The target is a SnoaL-like domain-containing protein from leotiomyceta.

Target sequence: MDTESVMKQLQAMEAKIEKLTAEADVRKLQHIYGYYLDKCLYKEVVDLFSDSPDAYVQFLNGRFRGKDSIRRLFIDRWSNYFVGGRNGPIHGWLLDHFIGQDVVDFQPGTNTAKYRGRTLMSAGTHKTLNPEYPGGQRQWWEGGVYENEYIKEDGVWKIFRLRYHPFWHGSVEKGWQDADKFVPLFKETYPANPQGPDELWDGGDLWPDTRVVPFHYVHPVTGRQVADEDLQAPKWREPASSAPPARVIDDWTA

Starting nanobody, numbered sequentially along the chain: EVQLVESGGGVVQPGGSLRLSCAASGFIIRLDVMYWYRQAAGIERELIARIDFEGSTSYVDSVKGRFTISRDNSENTMYLQMNSLRAEDTGLYYCAKVDNSTWDPDDVIWGQGTLVTVSS

Predicted starting complex, target first:
Amino acid sequence: MDTESVMKQLQAMEAKIEKLTAEADVRKLQHIYGYYLDKCLYKEVVDLFSDSPDAYVQFLNGRFRGKDSIRRLFIDRWSNYFVGGRNGPIHGWLLDHFIGQDVVDFQPGTNTAKYRGRTLMSAGTHKTLNPEYPGGQRQWWEGGVYENEYIKEDGVWKIFRLRYHPFWHGSVEKGWQDADKFVPLFKETYPANPQGPDELWDGGDLWPDTRVVPFHYVHPVTGRQVADEDLQAPKWREPASSAPPARVIDDWTA
Amino acid sequence: EVQLVESGGGVVQPGGSLRLSCAASGFIIRLDVMYWYRQAAGIERELIARIDFEGSTSYVDSVKGRFTISRDNSENTMYLQMNSLRAEDTGLYYCAKVDNSTWDPDDVIWGQGTLVTVSS
Repeated sequence: MDTESVMKQLQAMEAKIEKLTAEADVRKLQHIYGYYLDKCLYKEVVDLFSDSPDAYVQFLNGRFRGKDSIRRLFIDRWSNYFVGGRNGPIHGWLLDHFIGQDVVDFQPGTNTAKYRGRTLMSAGTHKTLNPEYPGGQRQWWEGGVYENEYIKEDGVWKIFRLRYHPFWHGSVEKGWQDADKFVPLFKETYPANPQGPDELWDGGDLWPDTRVVPFHYVHPVTGRQVADEDLQAPKWREPASSAPPARVIDDWTA
Repeated sequence: EVQLVESGGGVVQPGGSLRLSCAASGFIIRLDVMYWYRQAAGIERELIARIDFEGSTSYVDSVKGRFTISRDNSENTMYLQMNSLRAEDTGLYYCAKVDNSTWDPDDVIWGQGTLVTVSS
């Protein structure tokens, strides 16, 4: 084996290590996000994000673009709502995300990675938390899906686009069977809503409509994309020949 | 019960100053994000100033350097100091906060408004 062949093999091995390392680092980053989020360490959460003006968080039917807007969601809205403006936990408040079942994809020689993951979340109050606390005494749970992007800047992986899709949401007492429609959606953008998103988008309800969040990856065996019409579910009890019209899904990657 | 009451509006000449107050009750102003809006006749409400739990402030470009948002936590009161007033600053001024008692992301609690008129 000549010198040129050895160097090609070393370059191939280096690319493989880069891929495995990047995918491990991105998975770790997303799990760290969950641990900070659960303890209402919202300053630490925001600092996981890229400073790029193209970075965003998607929550409900809204996108929060750029670091100032990302702070608006996590700090102005969520810190205020859950912990009264504190950075960190309060007595008797539960937020508990299991984040995993991850599919992470990185192409060596690039600086971005894509991620699909799941969460199961429990939230609510302990009976010893002051019943006058905002939101009152509650217990609920939620399943959700992430389709995220990450960017490596100056050797550090950061969250670039966090696209969270709540799947189902319900009180512990009623669960997903009796859940009403998902929580209220944004009606107005910032600044008409001072804690609102920069843009609205219509991803549709995931439950009970059972809509499929698009995949960042192709089928691993066939190489094909899932057909757009298969991402929509027909209404319960409708004949197959009268399946509901396919929803037009805006560019979910923009 | 959460209430916001604005005061301090009035008639002033161009280049003049006014200080608006927003007295808050039913919540602790230090633990919330507070906003000033204004509304000229025939126009949508405009967010002009924001102050957060840490005292960090931001302003719409048209008022930067002329308006200052502040608060007195001991009086549970927010202020808007308005300097170098212009005719286009004329309108109703509202203080606001997001209603944290519901999960509705669009619920905002408004004061009644105080009128500022800048005219010669």

All structures here, and every verdict on how a change affects binding, are computed rather than measured.

What does N100E do in the binder's CDR3? It is predicted to destabilize the complex severely. In the parent, the best design so far, Asn100 hydrogen-bonds to the target's Asn80 and rests against its Tyr81. The variant cannot be placed reliably on the target, but a longer, charged side chain may be hard to accommodate beside these neutral residues. Asn100 stays.

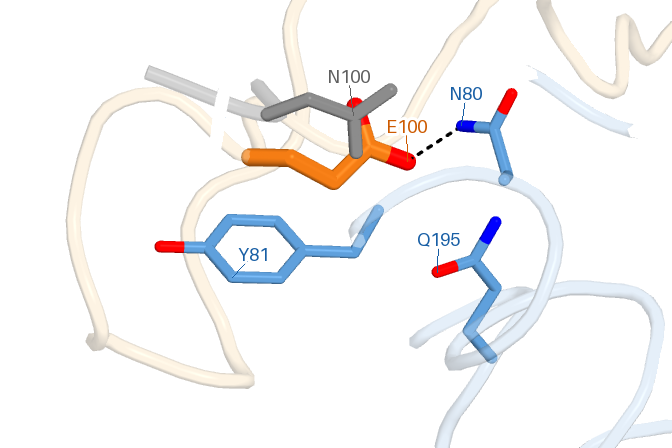
N100E near target Asn80, Tyr81 and Gln195, with the old side chain gray, the new one orange and target residues blue. Throughout, dashed lines are the polar contacts of just the one model drawn; the text goes by what most predictions agree on, which may be fewer bonds.

How does D32Y/T102I/V108L fare? The predicted effect is strongly negative, so the parent stands. Its Asp32 hydrogen-bonds to target Asn80, its Thr102 grazes target Arg77 and Tyr81, and its Val108 lies against target Pro194. All three replacements are bulkier, so crowding is plausible, though there is no dependable model of the complex and no single change can be blamed.

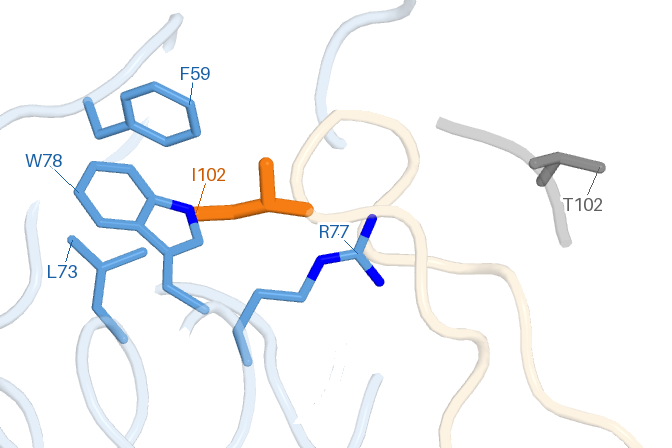
T102I with target Phe59, Leu73, Arg77 and Trp78.

What if position 100 takes threonine, as N100T? This is expected to enhance affinity, and the variant becomes the parent. Thr100 keeps the contact with target Tyr81 but gives up the hydrogen bond to Asn80, while binder Asp104 loses a backbone hydrogen bond to target Arg77. Those losses do not explain the gain. Perhaps a compact, branched side chain suits the loop's shape better.

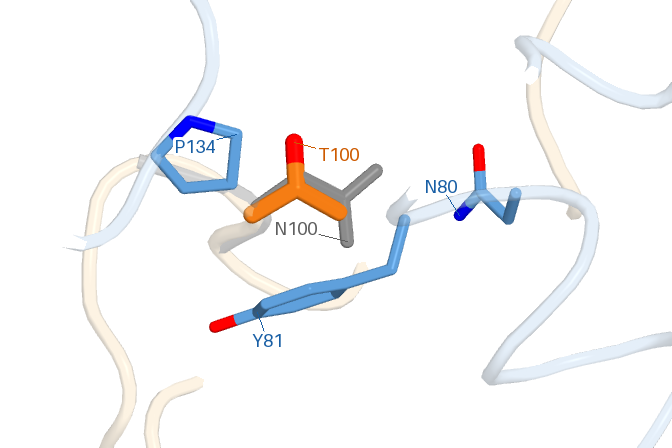
N100T beside target Asn80, Tyr81 and Pro134.

What comes of three conservative changes, D32N/E54D/D106N? Together they are expected to reduce affinity and are set aside. Binder residue 32 goes from hydrogen-bonding with target Asn80 to merely brushing it. In CDR2, shortening Glu54 breaks a salt bridge to target Lys43. In CDR3, Asn106 gains a hydrogen bond to the backbone of target Leu185 but lacks those Asp106 makes to Asn193 and the Glu188 backbone. Binder Tyr35 also loses its bond to target Gln195. The thinner polar network probably accounts for the decline.

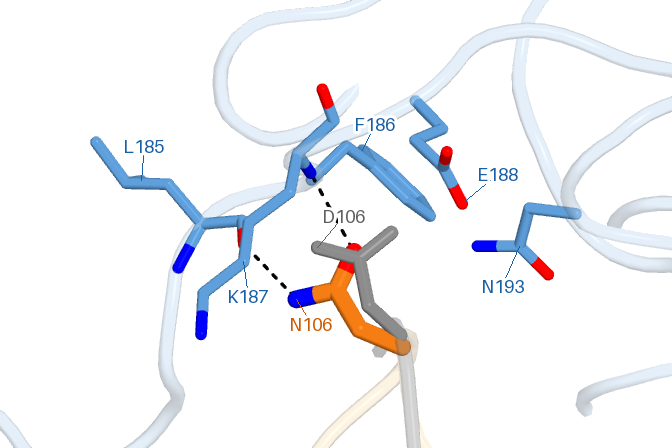
D106N among target Leu185, Phe186, Lys187, Glu188 and Asn193.

Does Y35V/T100I/P105I help or hurt? It is expected to hurt badly and is dropped. In the parent's CDR1, Tyr35 lies against target Pro194 and hydrogen-bonds to Gln195. In CDR3, Thr100 meets target Tyr81, and Pro105 nestles against target Pro184, Leu185 and Phe186. No trustworthy arrangement emerges for the variant. Valine cannot supply tyrosine's hydrogen bond, and replacing proline may loosen the loop, but this step cannot separate the effects.

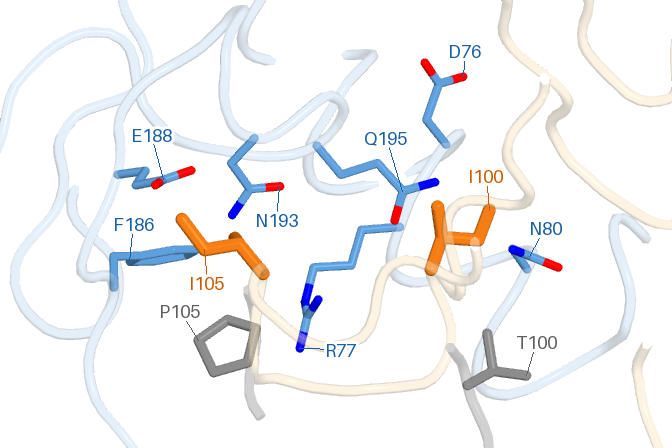
P105I and T100I with target Arg77, Asn80, Phe186 and Asn193.

And what about Y35H alone? This change is predicted to destabilize the complex greatly, leaving the binder's placement uncertain, so Tyr35 remains. Histidine is aromatic and can form hydrogen bonds, but it is shorter than tyrosine. The likely lesson is that this position needs both a ring against target Pro194 and the reach to meet Gln195.

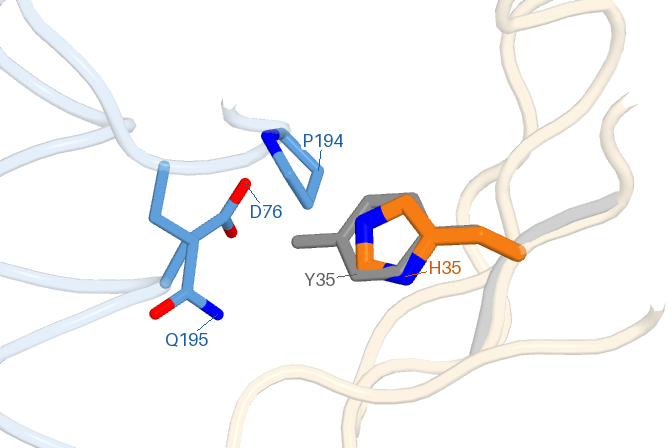
Y35H near target Asp76, Pro194 and Gln195.

Where does L31T/Y35R/D106K lead? Its predicted effect is heavily negative, and the parent is kept. Binder Leu31 only skims target Asn80 and Gly84, but the other changes replace well-connected residues. Arginine removes the Tyr35 ring, and lysine cannot accept hydrogen bonds as Asp106 can from the backbone of target Lys187 and Glu188. Without a reliable structure for the variant, these remain possible reasons.

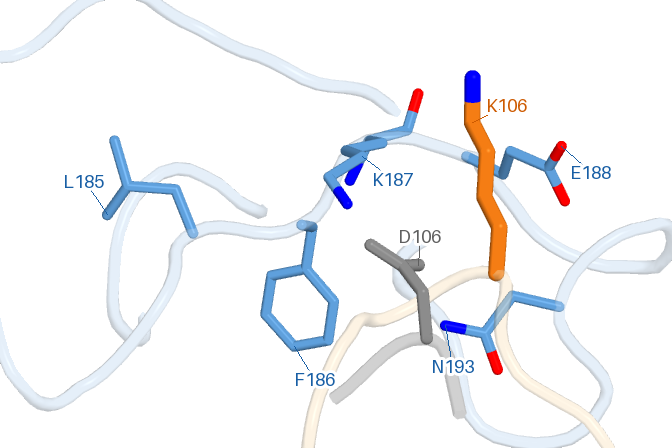
D106K beside target Phe186, Lys187, Glu188 and Asn193.

What happens with D52K/T102F/D106I? The combination is expected to reduce affinity sharply and is not kept. Binder Lys52 turns a like-charge pairing with target Asp76 into a salt bridge, and Phe102 trades a backbone hydrogen bond to target Tyr81 for packing against Phe59, Trp140 and His169. However, binder Ile106 touches target Leu185 with none of aspartate's hydrogen bonds, the whole binder shifts, and its Glu54 parts from target Lys43. Attractive new contacts apparently cannot repay the loss of the old ones.

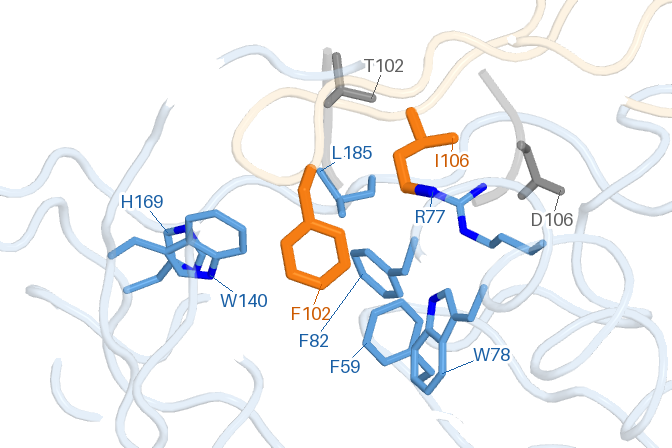
D106I and T102F with target Phe59, Trp140, His169 and Leu185.

How does the complex respond to L31R in CDR1? The change is predicted to stabilize it and is carried forward. Like leucine, Arg31 makes only glancing contact with target Asn80 and Gly84, now adding Gly85, and binder Val98 gains packing against target Tyr81. These contacts explain little, though arginine may suit a partly exposed rim position better than a hydrophobic side chain.

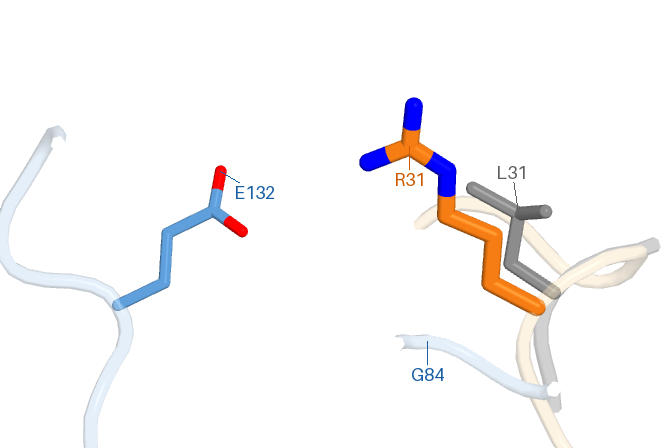
L31R near target Gly84 and Glu132.

What should we expect from Y35G/D52E/T100Y? The predicted effect is very negative, with no credible bound arrangement, and the parent stays. Glycine strips away the binder side chain that meets target Pro194 and Gln195. Binder Glu52 retains the negative charge that lies near target Asp76, and Tyr100 puts a large ring where threonine fits against target Tyr81. Any of these could contribute.

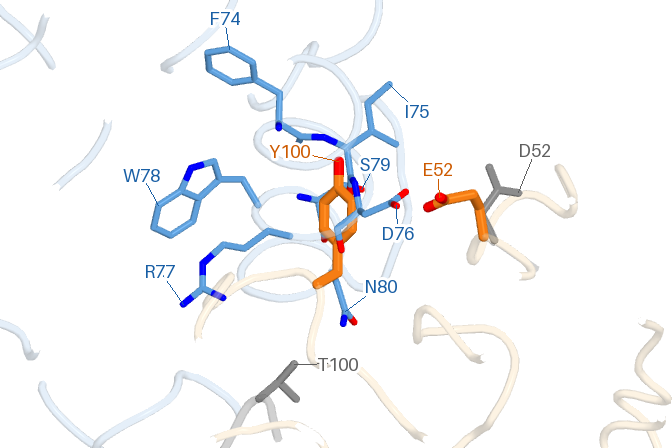
T100Y and D52E with target Ile75, Asp76, Arg77 and Asn80.

What does an aromatic ring do in CDR3, with P105F? It is expected to hurt, so proline is retained. Phe105 keeps the backbone hydrogen bond to target Asn193 and the contact with Phe186, but leaves Pro184 and Leu185 for the target's Phe59, Leu73, Arg77 and Trp78. A backbone hydrogen bond to Arg77 also disappears. Proline's rigidity and fit seem to be worth more than extra hydrophobic surface.

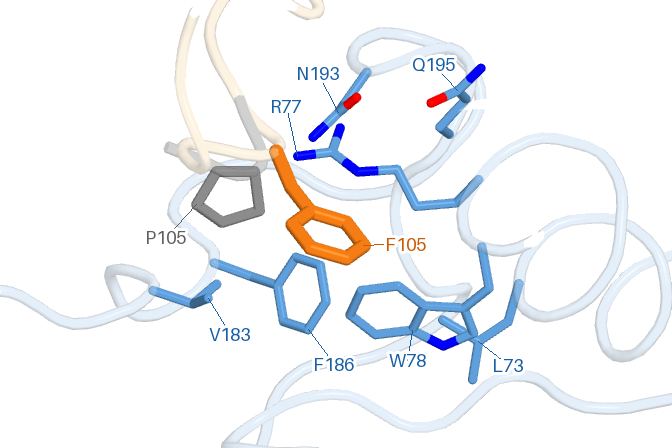
P105F among target Leu73, Arg77, Trp78, Phe186 and Asn193.

Which way does V33N/R50H/S101M tip the balance? It is predicted to destabilize the complex and is left behind. Binder residue 33 swaps packing against target Asp76 for a hydrogen bond to its backbone, and Met101 sits more fully against target Pro134 than serine does. Binder His50, though, scarcely reaches Asp76, where Arg50 forms a salt bridge. Losing that bridge is a plausible cause, although it is not tested alone.

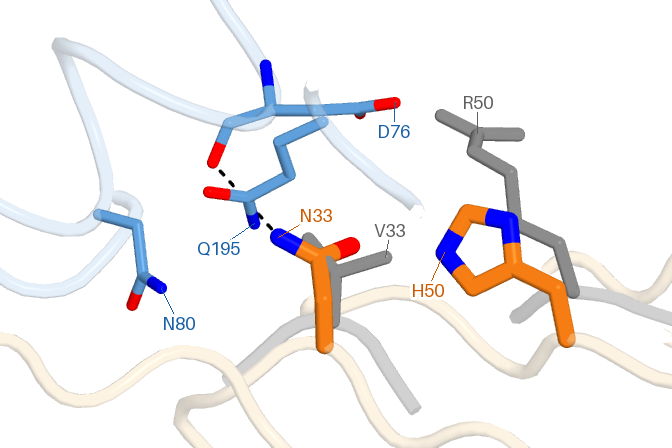
V33N and R50H near target Asp76, Asn80 and Gln195.

What follows from F53S in CDR2? The predicted effect is roughly neutral, and the parent keeps Phe53. Its ring lies against target Ile75 and Gly85, whereas serine loses Ile75 but still touches Gly85 and hydrogen-bonds to its backbone. The polar contact may offset the lost packing.

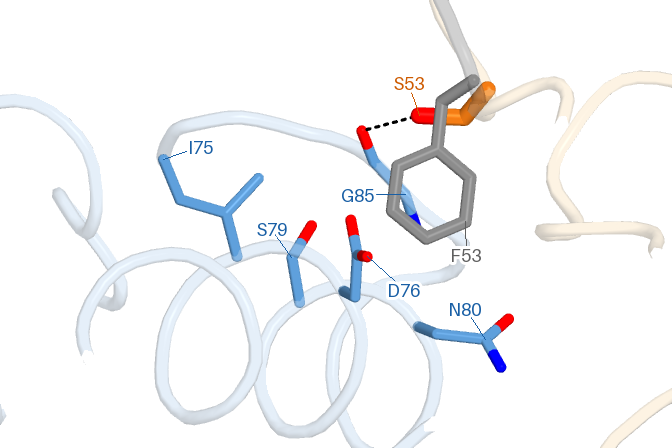
F53S with target Ile75, Ser79, Asn80 and Gly85.

How does D32N/W103P/D107K compare with the parent? It is expected to enhance affinity, and all three changes are adopted. Binder Trp103 spreads over target Tyr81, Phe82, Tyr133, Pro134 and Val183, while Pro103 simply rests on Pro184. Binder residue 32 again loses its hydrogen bond to target Asn80, and residue 107 makes no lasting contact before or after. Yet Asn80 gains a backbone hydrogen bond with binder Val33 and packing from Thr100. Proline may stiffen CDR3 and let its neighbors settle closer, but the credit belongs to the combination.

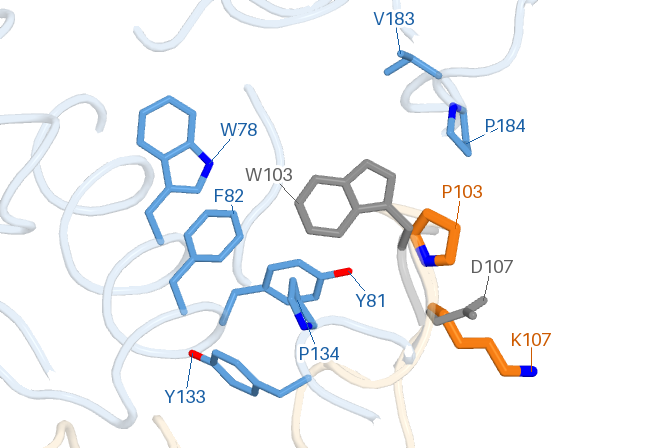
W103P and D107K with target Tyr81, Phe82, Pro134, Val183 and Pro184.

The best design overall carries L31R/D32N/N100T/W103P/D107K. It is predicted to bind far better than the start, and its interface is modelled with confidence.

Final sequence: EVQLVESGGGVVQPGGSLRLSCAASGFIIRRNVMYWYRQAAGIERELIARIDFEGSTSYVDSVKGRFTISRDNSENTMYLQMNSLRAEDTGLYYCAKVDTSTPDPDKVIWGQGTLVTVSS

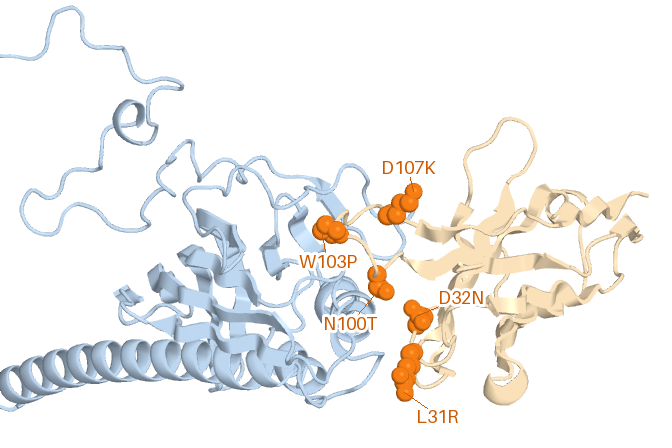
The final complex, with the target pale blue, the binder pale orange and side chains that differ from the start as orange spheres.

The predictions favor a binder that holds two parts of this target. Along the target loop from Pro184 to Gln195, they favor tyrosine at binder position 35 for its ring and hydroxyl, a compact proline at 105, and aspartate at 106 to accept hydrogen bonds. Framework residues Tyr37 and Leu47 add contacts around target Pro191. On the target's helices, they favor binder Arg50 opposite Asp76, binder Glu54 opposite Lys43, and a small, neutral threonine at 100 against Asn80 and Tyr81. The evidence for binder positions 50, 54 and 106 comes only from combined changes.

Elsewhere on the binder, arginine is preferred to leucine at 31, position 53 accepts phenylalanine or serine, and proline serves at 103 alongside Asn32 and Lys107. The predictions argue against replacing Tyr35, putting glutamate at 100 or a bulky ring at 105, and trading the salt bridges or Asp106's hydrogen bonds for more hydrophobic contact.